Researcher: The target is a Crp/Fnr family transcriptional regulator from Coriobacteriia, possibly just one domain of it.

Target sequence: MEHHLPLIGRSPLFANIDAADLAPMLQCLGARKRTFPKGSYLFRVGDRTTAMGIMLEGSVRLEKEDYWGNRSILASFGPGQSFAEVYACEPDLAFDINVVAAEDATVLFLDIGRVTTMCPSSCAFHARLIRNLLGIVAKRTHALTRKIEHTTKRTTRAKLLSYLSDQAEAAHASRFVIPFDRQELADYLSVDRSAMCAELSRMKRDGLIDYNRNQFEIVRRSAL

Starting binder: GKEEKREEIRKMMKEIKKLYKEFMELFKKYEKNGGSRKLLRELLELLYKIFKLEKKLEKALNQ

Structure prediction before any mutation:
Amino acid sequence: MEHHLPLIGRSPLFANIDAADLAPMLQCLGARKRTFPKGSYLFRVGDRTTAMGIMLEGSVRLEKEDYWGNRSILASFGPGQSFAEVYACEPDLAFDINVVAAEDATVLFLDIGRVTTMCPSSCAFHARLIRNLLGIVAKRTHALTRKIEHTTKRTTRAKLLSYLSDQAEAAHASRFVIPFDRQELADYLSVDRSAMCAELSRMKRDGLIDYNRNQFEIVRRSAL
Amino acid sequence: GKEEKREEIRKMMKEIKKLYKEFMELFKKYEKNGGSRKLLRELLELLYKIFKLEKKLEKALNQ
């Protein structure tokens, strides 16, 4: 536990929390370390949890499996990253994805639902914890708001321009790498992959963008 | 159809905004009153409601 404290303190849940407060907070949250061999499941579809996880060693991935056994990897988490924060706060919210050890993994589990029952009521860190949880939830709201903005455009070109504009703004640059391959981008924008790729080719011919694999450049910011 | 889906999304976003307002008002009270356990529980419940709506919204967007 002690040699992982610096890593734990860097996680979003413990942002702006003094090192001296970290150990008492972990005790209040019922911190327990668990190991998982590669390929084992931390959580399965339908599971419920009262604990969230912070990665200490190795990695986990979030997977969605269809009826035929086809798997889609939705996210990957390495040391210092956290997952399941809000599932842990709601006993009625079952996992709709699998959490799988991508390599041998060590995870710190924290029972954040215990804050109201286990911690002394006058603990000063509760306000900081609530603020950090708000930040985690708000970051998700922001991501969803951006996705709504892109997917509500009426044409594939408008969707692509909206998405690429946001990526350029986030990178503070006209050249950037996106976190999606073509199928993932098509899924994210809710468009047909081949139609999207054809549109990307047309946008390149029209002098609006350039690209190679996941690297994009906005050549003309706006015709307006 | 698509119009029902857009209206569902609009309603969920409106509710999320309302819950953020409720959270911020309650959090001010929580900080001002020294952190009562009851208010802490209410704050966590509001965060959960927001996340629950976010999950519903995500599913609607992926359909």

How does this minibinder sit?

Modeller: The structures and effects here are computational predictions, judged at the interface rather than measured. The binder lays two helices against a largely helical surface. Its Tyr20, Phe23, Phe27, Leu47 and Ile50 cover a mostly hydrophobic stretch from target Ile130 to Thr141. At one end, binder Arg37 hydrogen-bonds to the target backbone; at the other, binder Met13 and Leu61 meet target Ile148.

Researcher: What does the trial of Tyr48Asn + Phe51Tyr do? Binder Tyr48 rests on target Glu90 and Leu93, and Phe51 on target Val86.

Modeller: It comes out far behind the start in the prediction. No reliable binding arrangement emerges, so there are no contacts to explain it. Making both positions more polar may weaken their packing.

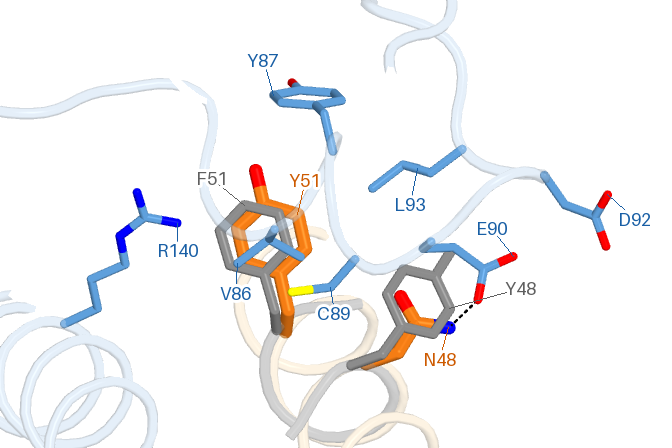
Tyr48Asn + Phe51Tyr near target Val86, Glu90 and Leu93, with old side chains gray, new ones orange and target residues blue. Each close-up shows one of several predicted models, with close polar atoms joined by dashes; the description keeps to bonds found in a majority of the models.

Researcher: And Leu47Phe + Tyr48Trp? Leu47 touches target Leu133, Leu134 and Val137.

Modeller: Predicted affinity is about unchanged, so the start remains the current lead. The binder shifts, bringing both new rings against target Thr116, while its Ile9 and Met13 leave target Ile148. Gains and losses may cancel.

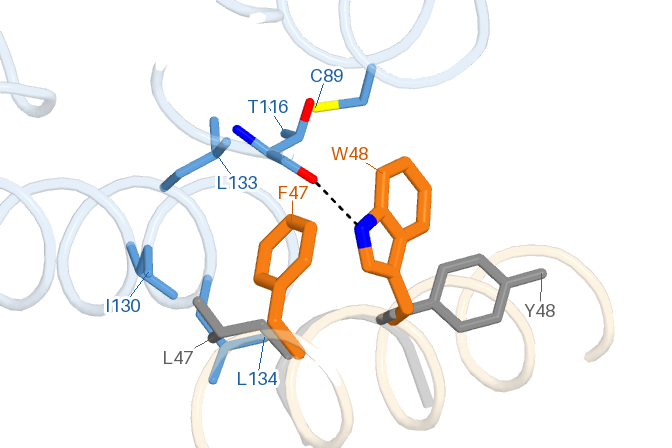
Leu47Phe + Tyr48Trp near target Thr116, Ile130 and Leu134, with the old binder laid onto the new pose.

Researcher: What about Phe27Met + Arg37Gln? Phe27 lies on target Ile130 and Arg131, and Arg37 bonds to the backbone of target Thr116 and Cys119.

Modeller: That is expected to reduce affinity sharply. Met27 keeps the ring's partners, but Gln37 only rests against target Pro120. Losing arginine's long reach and backbone hydrogen bonds is a plausible cause, though neither substitution is isolated.

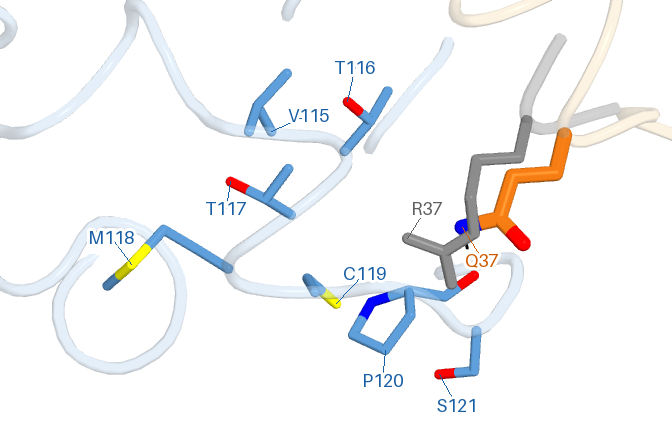
Arg37Gln near target Thr116, Cys119 and Pro120.

Researcher: Take Glu54Asn + Lys59Met. Glu54 contacts target Arg140 and Leu144 and hydrogen-bonds to Thr141; Lys59 forms a salt bridge with target Asp96.

Modeller: The pair comes out ahead in the prediction and becomes the current lead. Asn54 keeps a bond to Thr141 and adds one to the backbone of target Val137, while Met59 has no lasting contact. A neutral amide that can donate hydrogen bonds may suit this site better than a carboxylate, but the credit belongs to the pair.

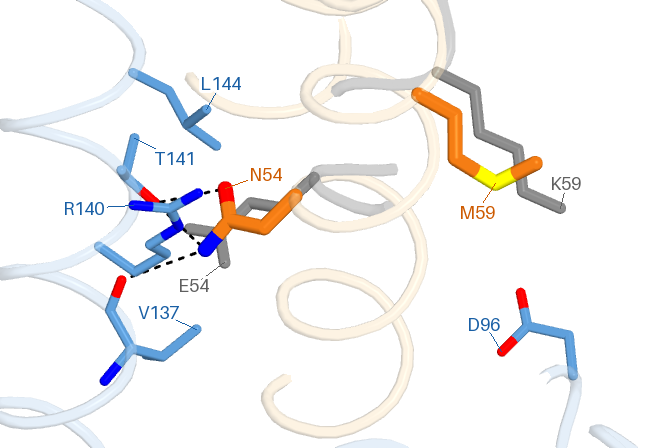
Glu54Asn + Lys59Met near target Asp96, Val137 and Thr141.

Researcher: On that lead, how does Tyr48Thr + Phe51Met fare? Tyr48 now touches target Cys89, and Phe51 touches target Glu85, Val86, Cys89 and Val137.

Modeller: It is expected to enhance affinity, and both substitutions join the current lead. Thr48 meets target Cys89 and Glu90, and Met51 keeps the phenylalanine's partners. Binder Leu47 also packs against target Val137. Slimmer side chains may let this helix settle more comfortably.

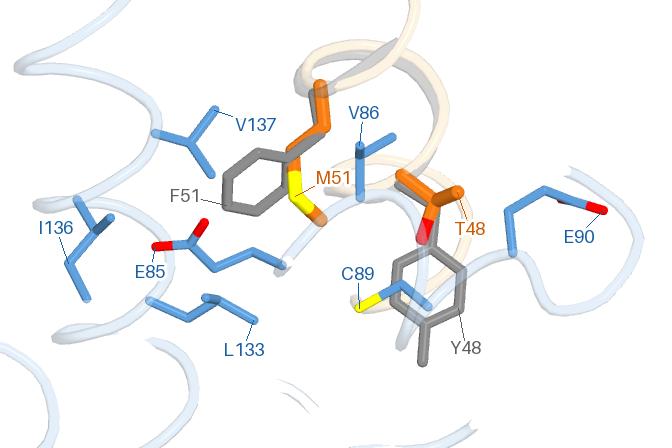
Tyr48Thr + Phe51Met near target Val86, Cys89, Glu90 and Val137.

Researcher: Then Lys2Arg + Thr48Lys? Lys2 has no stable target contact, and Thr48 sits on that Cys89 and Glu90 patch.

Modeller: This falls far behind the current lead in the prediction. Arg2 stays unengaged, and Lys48 only grazes the patch, forming no salt bridge with Glu90. Binder Glu31 also loses its bridge to target Arg131. Position 48 is the likelier cause, as a flexible, charged chain may pack poorly there.

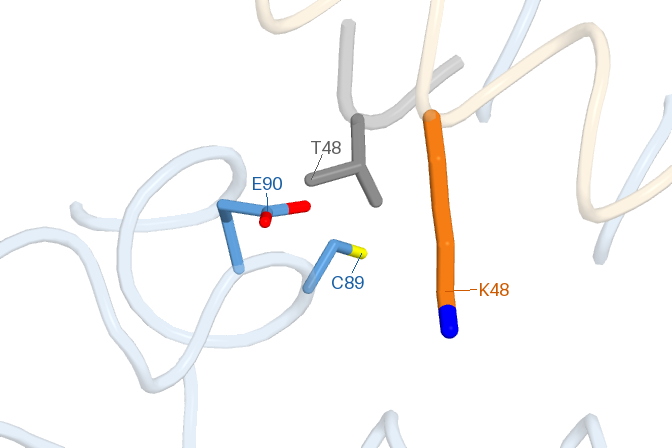
Thr48Lys beside target Cys89 and Glu90.

Researcher: What happens with Phe23Tyr + Phe27Tyr? Both rings cover target Ile130; Phe23 also meets target Leu134, and Phe27 target Ala127 and Arg131.

Modeller: Affinity is expected to drop. Tyr23 hydrogen-bonds to the backbone of Ile130, but neither ring packs on that residue any longer, and Tyr27 keeps only Arg131. The hydroxyls probably disturb a close hydrophobic fit.

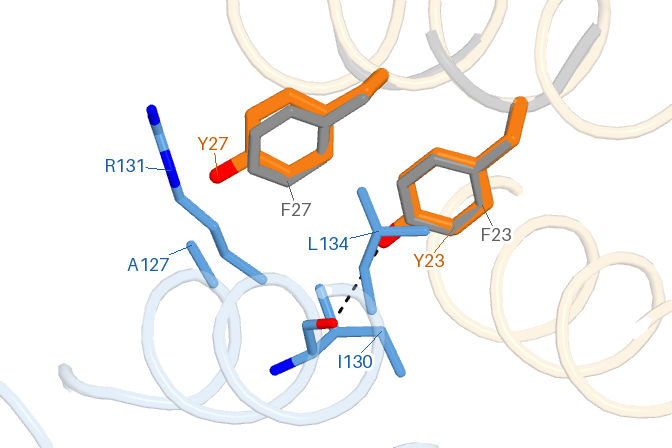
Phe23Tyr + Phe27Tyr near target Ala127, Ile130, Arg131 and Leu134.

Researcher: How about Met24Leu + Lys52Ile? Met24 just brushes target Leu134, as Lys52 does target Val86 and Glu90.

Modeller: The prediction puts it level with the current lead, which stays. Leu24 remains marginal, and Ile52 rests on Glu90. Both positions seem too peripheral for these swaps to matter much.

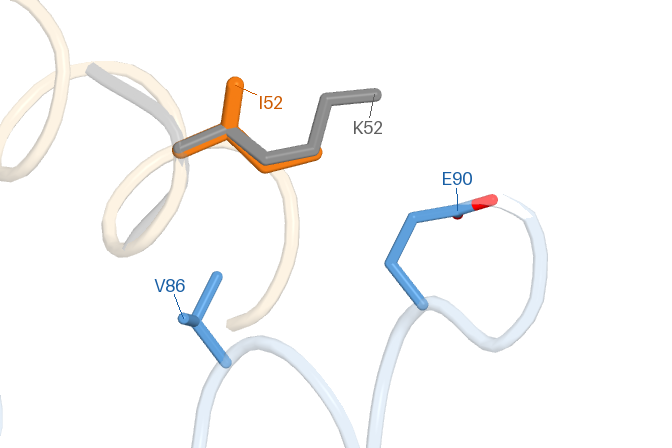
Lys52Ile near target Val86 and Glu90.

Researcher: Consider Tyr20Met + Arg37Glu. Tyr20 packs against target Leu134, Ala138 and Thr141 and hydrogen-bonds to Thr141 and the Val137 backbone. Arg37 has its backbone bonds.

Modeller: A large reduction in affinity is expected. Met20 keeps some packing but loses Leu134 and the hydrogen bonds, while Glu37 hardly reaches target Thr116 and Thr117. Glutamate cannot donate to backbone carbonyls as arginine can, though either substitution could contribute.

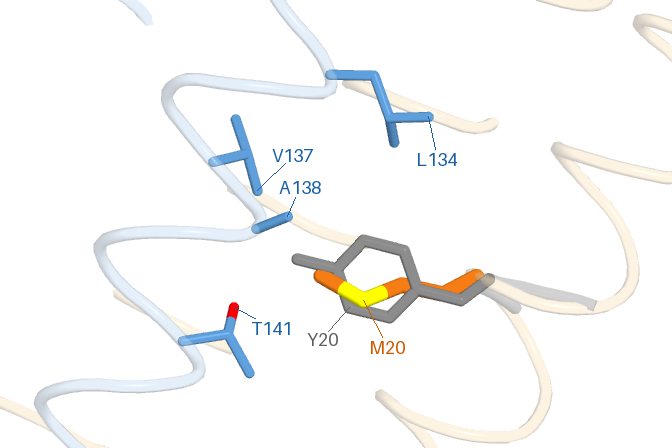
Tyr20Met near target Leu134, Val137, Ala138 and Thr141.

Researcher: And if the trial is Ile16Phe + Arg37Glu? Ile16 only skims target Thr141.

Modeller: It also lands far behind in the prediction. Phe16 reaches target Ala138 and Thr141, but binder Tyr20 loses its hydrogen bonds, and Glu37 again makes none to the backbone. The repeated pattern points toward Arg37, although the new ring may also crowd Tyr20.

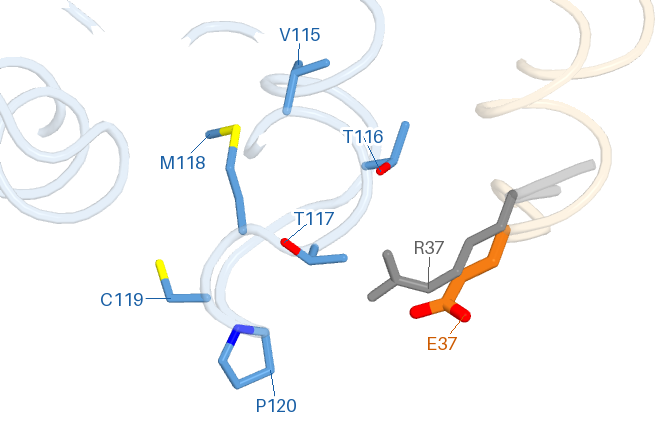
Arg37Glu near target Thr116 and Cys119.

Researcher: What of Met13Leu + Thr48Ile? Met13 spans target Thr145 and Ile148, and Thr48 touches target Cys89 and Glu90.

Modeller: That comes out behind in the prediction. Leu13 keeps only Ile148 and Ile48 only Cys89, while binder Phe27 and Leu40 slip off target Ile130. Fit may count for more than hydrophobicity at these positions.

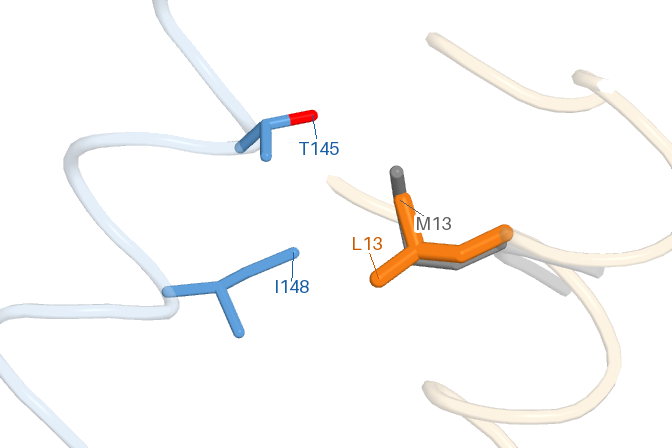
Met13Leu near target Thr145 and Ile148.

Researcher: And Arg6Lys + Phe23Arg? Arg6 lightly touches target Thr152 and Lys153; Phe23 covers target Ile130 and Leu134.

Modeller: Predicted affinity falls steeply. Lys6 has no persistent contact, Arg23 keeps only Leu134, and binder Tyr20 and Phe27 both lose packing. Putting a charge into this hydrophobic cluster is the probable problem.

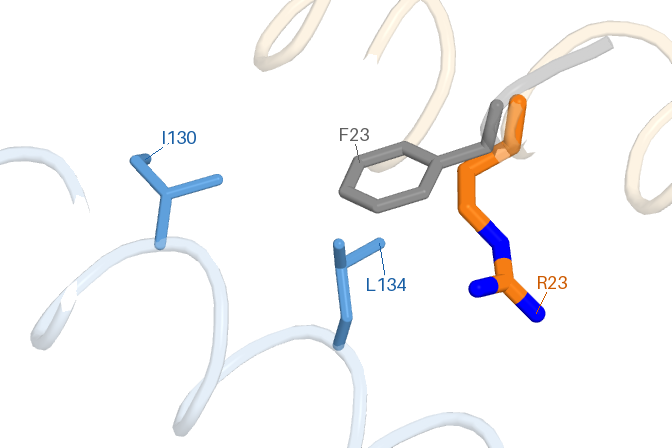
Phe23Arg near target Ile130 and Leu134.

Researcher: What about Glu58Trp + Leu61Asp? Glu58 bridges to target Arg140 and touches Leu144, while Leu61 lies on target Lys147 and Ile148.

Modeller: The prediction leaves it far behind. Trp58 reaches the target's Leu62, Leu74 and Leu144, and Asp61 pairs with Lys147. However, the Arg140 bridge disappears and binder Met13 leaves Ile148. The new contacts may not repay those losses or the cost of placing a carboxylate against hydrophobic residues.

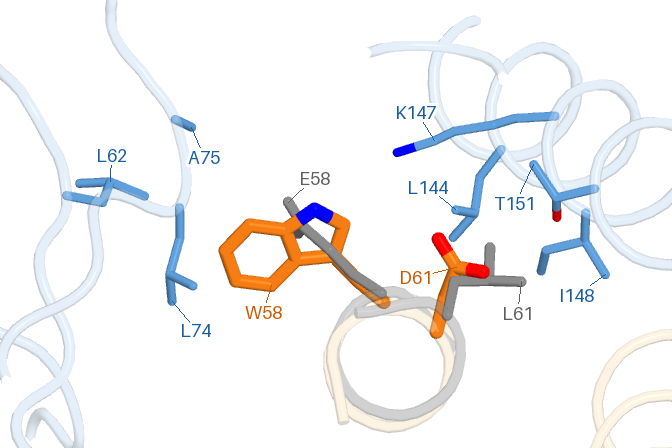
Glu58Trp + Leu61Asp near target Leu62, Leu74, Leu144, Lys147 and Ile148.

Researcher: How does Leu44Met + Ile50Ala do? Leu44 touches target Thr116, and Ile50 target Val137.

Modeller: It is expected to reduce affinity. Met44 adds contacts with target Val115, Ile130 and Leu133, but Ala50 scarcely meets Val137, and binder Leu47 loses it too. Alanine probably leaves that hydrophobic spot poorly covered.

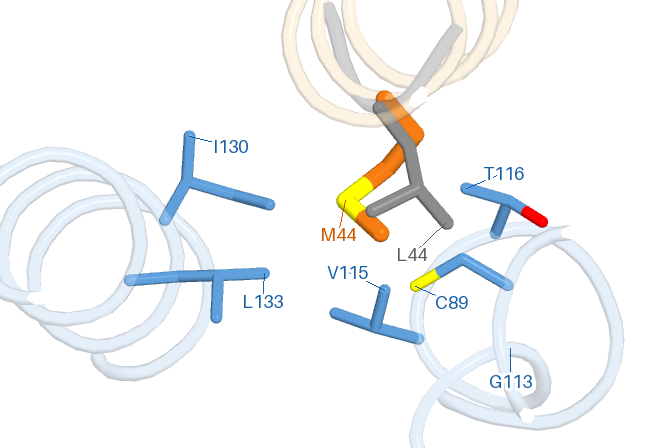
Leu44Met near target Val115, Thr116, Ile130 and Leu133.

Researcher: And Tyr20Phe + Leu44Met, where Tyr20 both packs and hydrogen-bonds around target Thr141?

Modeller: No real change in affinity is expected, so the current lead stays. Phe20 packs on target Leu134, Val137, Ala138 and Thr141 without hydrogen bonds, and Met44 spreads as before. This suggests that the hydroxyl is dispensable here, and that Ile50Ala caused the previous drop.

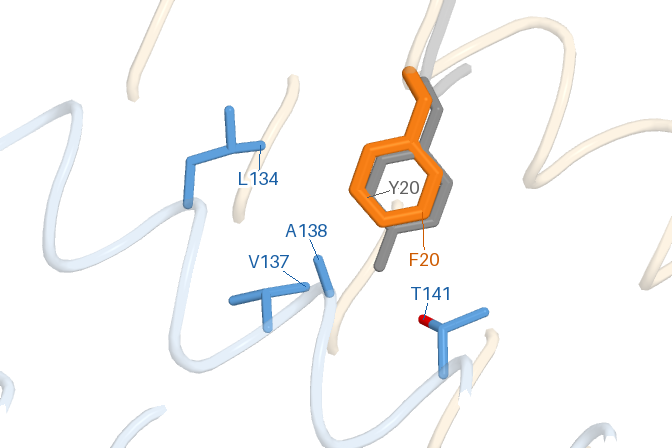
Tyr20Phe near target Leu134, Val137, Ala138 and Thr141.

Researcher: Which design is best overall?

Modeller: The one carrying Tyr48Thr + Phe51Met + Glu54Asn + Lys59Met. It comes out far ahead of the start in the prediction, with a confidently modelled interface.

Final binder: GKEEKREEIRKMMKEIKKLYKEFMELFKKYEKNGGSRKLLRELLELLTKIMKLNKKLEMALNQ

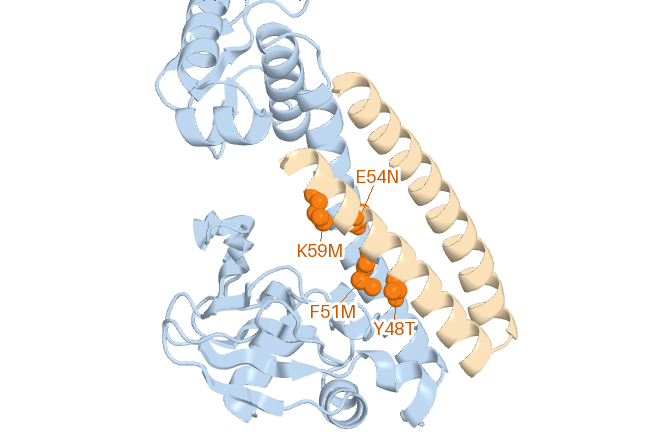
The final complex, with the target pale blue, the binder pale orange and side chains that differ from the start as orange spheres.

Researcher: So what does this target want from a binder?

Modeller: The predictions favor hydrophobic cover over target Ile130, Leu134 and Val137: phenylalanine at binder positions 23 and 27, an aromatic ring at 20, and substantial nonpolar side chains at 47 and 50. Near target Cys89, they favor compact Thr48 together with flexible Met51.

Around that core, they favor binder Arg37 bonding to the target backbone and Asn54 bonding to target Val137 and Thr141. They also favor keeping binder Glu31 and Glu58 paired with target Arg131 and Arg140, and binder Met13 and Leu61 on target Ile148.

Since substitutions come in pairs, single-position preferences remain inferences. With that caution, the predictions argue against replacing Arg37, adding hydroxyls at 23 and 27, shrinking 50, or putting charges at 23, 48 or 61.